The surface this binder covers is a stretch of strands, helices and loops on a ROK family protein from Actinomycetes, whose sequence here may be a single domain. The binder is a helical miniprotein of 86 residues. All structures and changes in binding come from a computational model, not from measurement.

Target sequence: MVRRRAGAGAAAIALIGSGVGACVDHGDILAEDRTSLALEWGHTTVQLRGRRCRCGSIGCLEAYAGAEALRERWREAGGPLPEDADDETALAALLAAAYPPPGGPAPDRIALSLLDETAECLGAALADLVNLFLPERILLGGWAGLLLGPHLLPEIRRYANEYALRHAAARTTIEMGRLGPDAVTVGAATLPLADFLTRGGSRPAPGPRPEGTGAPSRTATEAVRNRHRTRAS

Starting binder: SELKELLYKMLEKYLKQYKVEEGAEEVVDLLKEIFDEVFEKAEKEGRDLYEVFDEVLDEIYEMFSDEERLFLKMIGFSAIFDVAQQ

The starting binder is the first running best, and the model cannot place it reliably on the target.

## Variant 1: E37D

E37D shortens an acidic side chain with no known partner in the binder's second helix. The predicted outcome is a decline in binding. Placement stays uncertain, so no contact explains the difference.

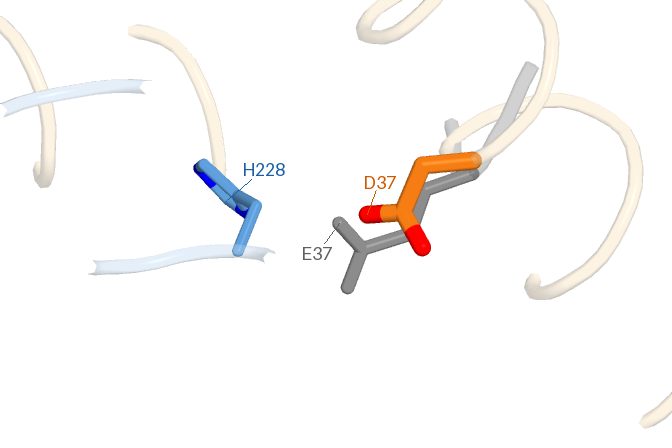
E37D near target H228, with the old binder overlaid on the new pose; close-ups show old side chains gray, new ones orange and target residues blue. Only one of the repeated predictions is pictured each time, with dashes for its possible hydrogen bonds; the text follows the consensus of the predictions, so the two can differ.

## Variant 2: Y61I

Y61I puts a branched aliphatic residue in the binder's third helix, where the tyrosine has no established contacts. It likely disfavors complex formation. This variant also lacks a dependable pose, leaving the cause open.

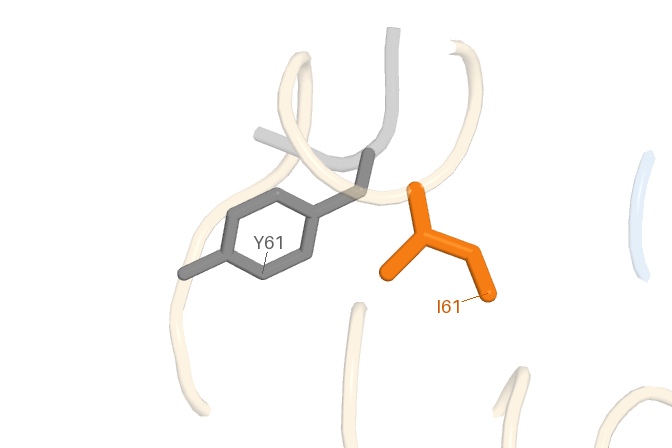
Y61I, with the old binder overlaid on the new pose and no target residue close enough to draw.

## Variant 3: V20E and M74T

V20E adds a charge to a binder loop, and M74T puts a small polar residue in the fourth helix. Neither original residue has a known partner. The pair appears detrimental to predicted binding. The binder remains unplaced, and the two effects cannot be separated.

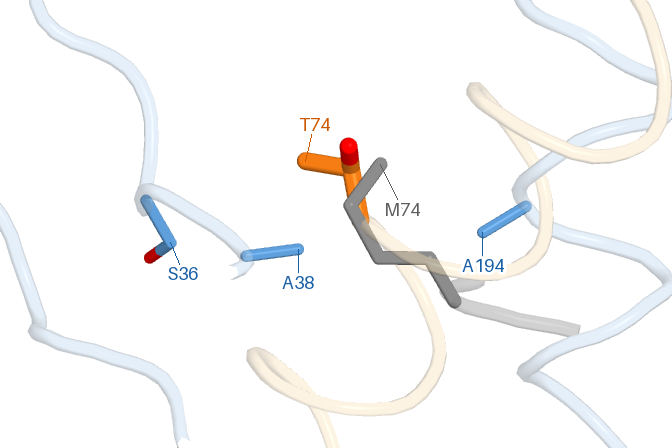
M74T with target S36, A38 and A194, the old binder overlaid on the new pose.

## Variant 4: E37H

E37H exchanges the binder's glutamate, still without an assigned contact, for a mostly neutral ring. It is expected to weaken binding. As with aspartate, no trustworthy arrangement emerges to suggest why.

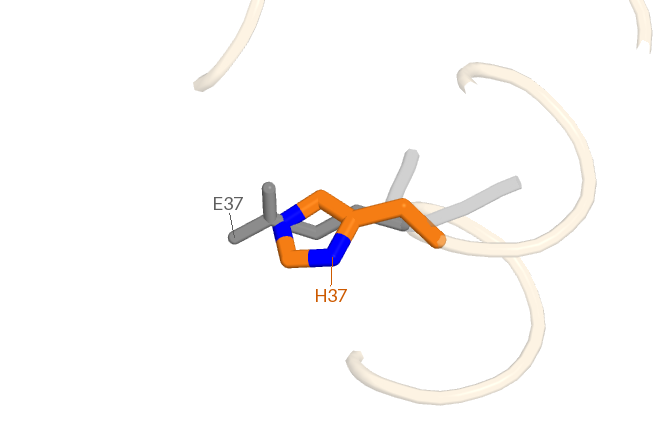
E37H, with the old binder overlaid on the new pose and no target residue within drawing range.

## Variant 5: E33L and M74Y

E33L makes the binder's second helix more hydrophobic, while M74Y adds a ring to the fourth. What the old residues touch is unknown. This variant is dropped, as it is predicted to bind worse. Its position is unresolved, and neither change can be singled out.

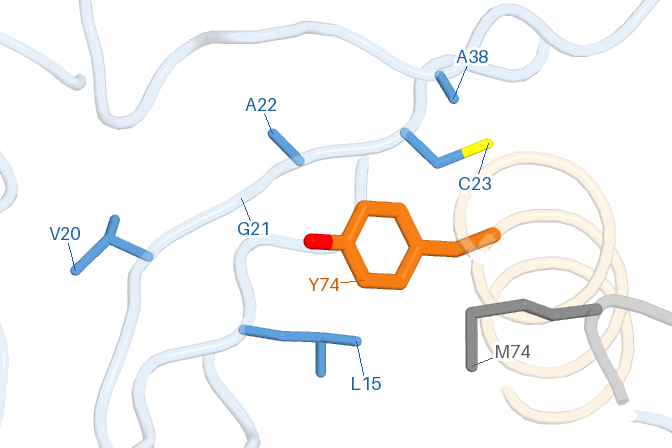
M74Y with target L15, V20 to C23 and A38, the old binder overlaid on the new pose.

## Variant 6: Q17L

Q17L replaces a polar residue of the binder's first helix, with no defined partner, by a hydrophobic one. The predicted call is far better, and this becomes the running best.

The binder now settles into a defined position, with L17 against target W143. Leucine can cover the broad face of tryptophan without burying a polar amide, which probably supplies an anchor.

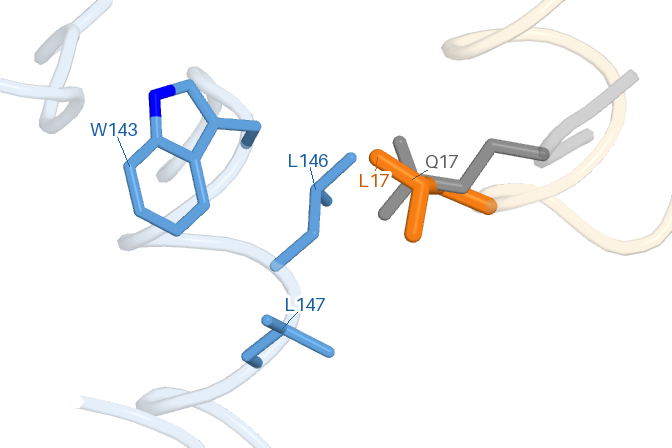
Q17L beside target W143, L146 and L147.

## Variant 7: M74S

M74S shrinks a binder methionine that lies against target I13, L139 and G177. The modelled outcome is a steep decline in binding. The binder loses its defined position, suggesting that this version relies on methionine to fill that nonpolar patch.

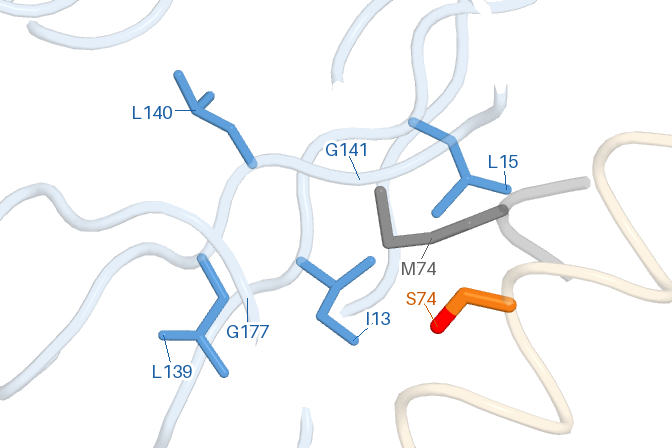
M74S among target I13, L15, L139 to G141 and G177.

## Variant 8: L49P and E68D

L49P alters a residue of the binder's third helix that has no lasting target contact. E68D shortens one in the fourth that grazes target A183 and T185. Together they likely disfavor complex formation, by a wide margin.

Placement becomes unreliable. Proline lacks the backbone NH that helices use for hydrogen bonding and may distort the fold, though the aspartate could also contribute.

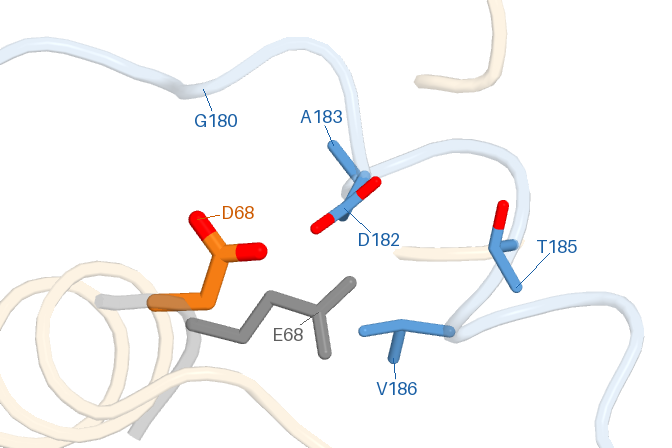
E68D, overlaid on the earlier pose, with target G180, D182, A183, T185 and V186.

## Variant 9: L17V

L17V trims the binder leucine resting on target W143. It appears strongly detrimental to predicted binding, and the defined pose is lost. Valine is shorter and less suited to helices, so hydrophobic character alone seems insufficient: the side chain probably needs leucine's reach.

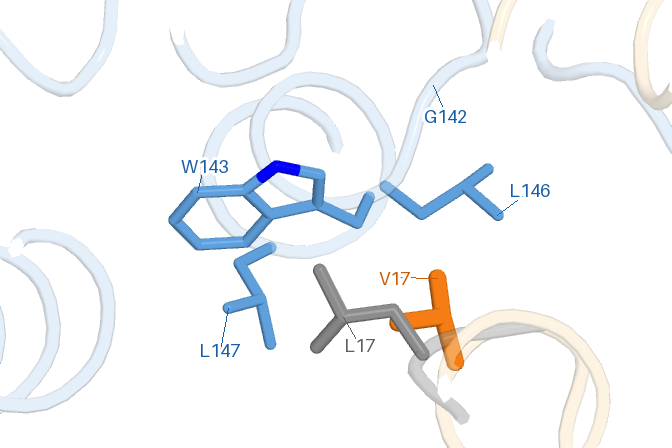
L17V beside target G142, W143, L146 and L147.

## Variant 10: V28T and Y61D

V28T adds a hydroxyl in the binder's second helix, and Y61D swaps a ring for an acid in the third. Neither old residue touches the target consistently. The pair is expected to improve binding, and both changes join Q17L in the running best.

The pose shifts, but neither new residue gains a stable partner. The contacts therefore do not explain the gain, and neither change earns the credit alone.

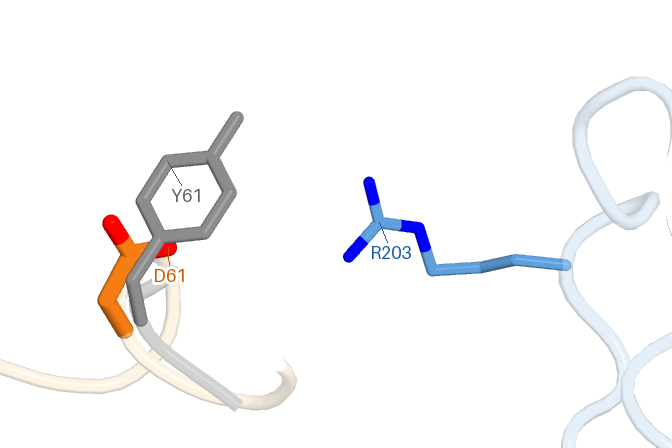
Y61D near target R203.

## Variant 11: E59V and F81L

E59V changes a residue of the binder's third helix with no persistent target contact. F81L removes a ring in the fourth that sits on target L15, G19, V20 and G21. This variant is dropped, with much worse predicted binding.

The model can no longer place the binder. Glycines leave the backbone exposed for a flat ring to lie on, and leucine may cover it poorly. Valine's low helix propensity could matter too.

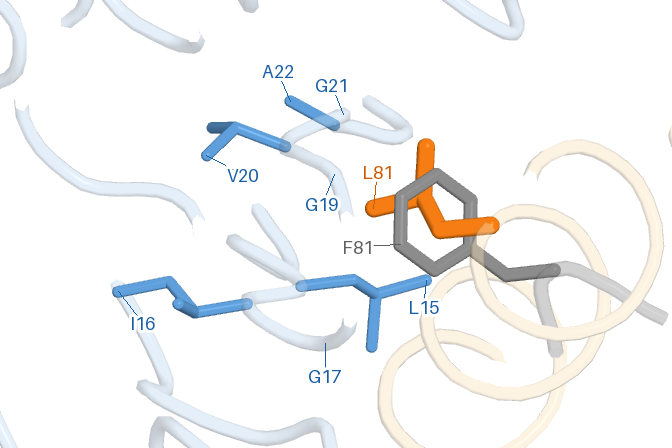
F81L, overlaid on the earlier pose, with target L15, I16, G17 and G19 to A22.

## Variant 12: E37F

E37F puts an aromatic ring in place of a binder glutamate that only brushes target R227. The predicted call is no real difference, so the running best stays.

F37 meets target L197 in a shifted pose, and binder V20, E33 and M74 pick up target L179, A194 and R178, respectively. Added contacts need not add up to better predicted binding, perhaps because the shift carries costs elsewhere.

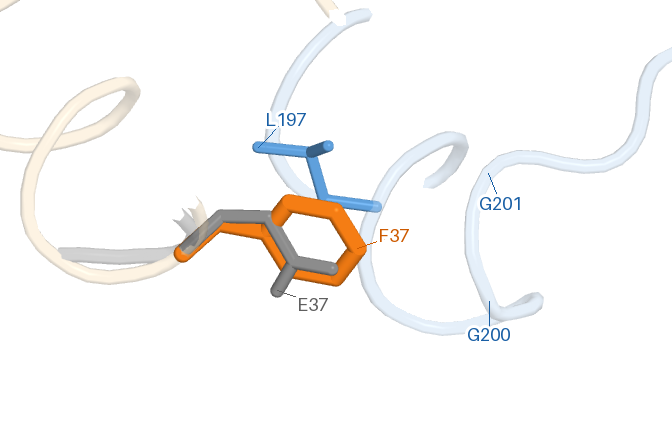
E37F with target L197, G200 and G201, the old binder overlaid on the new pose.

## Variant 13: E22D and L30K

E22D shortens a binder loop residue in light contact with target A183 and V184. L30K charges a second-helix position that leans on target L193. The computed outcome is a sharp decline in binding.

D22 has no lasting partner, and K30 lies against target L197 instead. As the pose shifts, binder K13 meets target W143 and binder F64 meets target L193. A charge on this nonpolar helix face is a plausible cause, but the loop change is not tested separately.

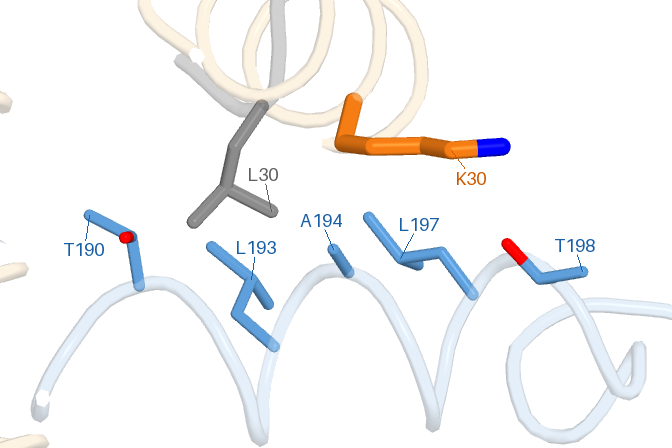
L30K beside target T190, L193, A194, L197 and T198.

## Variant 14: M74R

M74R places a long, charged side chain where the binder's methionine contacts target I13, L139 and G177. It likely disfavors complex formation severely. The binder adopts a different pose, in which R74 has no regular contact. The nonpolar patch probably cannot accommodate a buried charge.

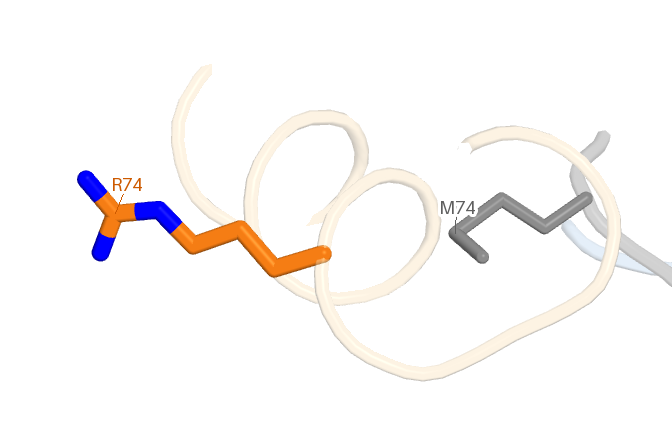
M74R, with the old binder overlaid on the new pose and no target residue near enough to show.

## Variant 15: M74S

M74S again shrinks the methionine facing target I13, L139 and G177, this time in a binder carrying T28 and D61. It appears beneficial to predicted binding and is carried forward.

S74 retains the contact with target I13. The pose shifts, and binder L17, L70 and F71 gain target L146, R137 and R178, respectively. The smaller residue may let its neighbors settle closer. The same change is strongly unfavorable in variant 7, so its value seems to depend on V28T, Y61D or both.

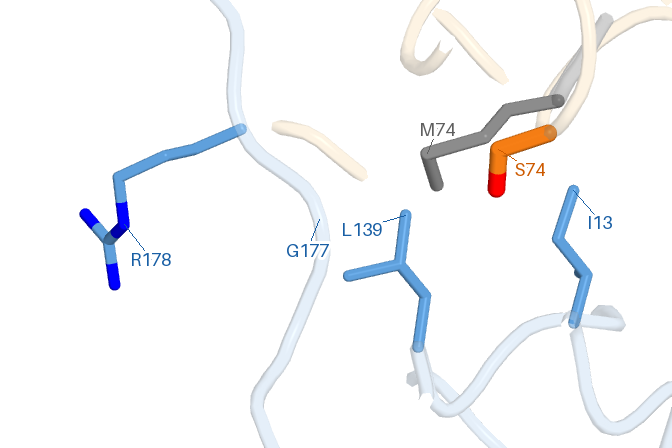
M74S with target I13, L139, G177 and R178.

## The resulting design

The best design overall is variant 15, which combines Q17L, V28T, Y61D and M74S. Its modelled interface is confident, and its predicted binding is far better than the starting binder's.

Final binder: SELKELLYKMLEKYLKLYKVEEGAEEVTDLLKEIFDEVFEKAEKEGRDLYEVFDEVLDEIDEMFSDEERLFLKSIGFSAIFDVAQQ

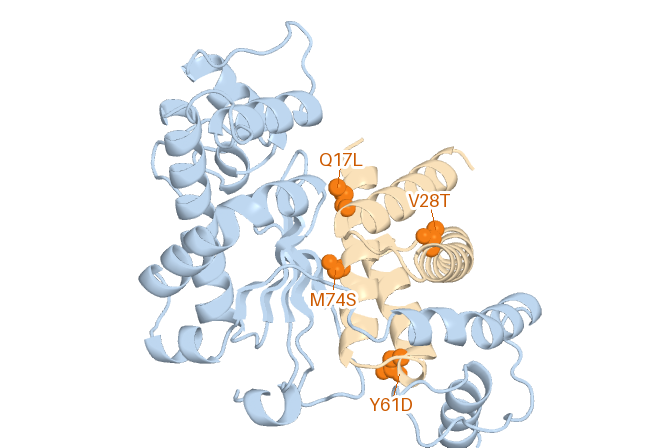
The final complex, with the target pale blue, the binder pale orange and side chains differing from the start as orange spheres.

## What the target wants

The predictions favor a hydrophobic anchor on target W143 and L146. Leucine at binder position 17 is the best-supported choice, with binder Y14 covering the same residues.

The binder's fourth helix lays nonpolar side chains across the target's strands: L70 on A11 and L139, F77 on I13, L15 and C23, and F81 on L15 and G19 to G21. Binder L30, I60 and M63 cover target L193. Keeping F81 and L30 looks prudent, although each is only changed as part of a pair. At position 74, the predictions favor serine alongside T28 and D61, and methionine over serine without them.

Salt bridges complete the final model, joining binder K13, D61, E67 and K73 to target E88, R227, R137 and D25, respectively. Their individual worth is untested, and binder E68 still sits near the like charge of target D182.

The predictions argue against valine or glutamine at binder position 17 and arginine at 74. Less directly, they discourage lysine at 30 and proline within the third helix.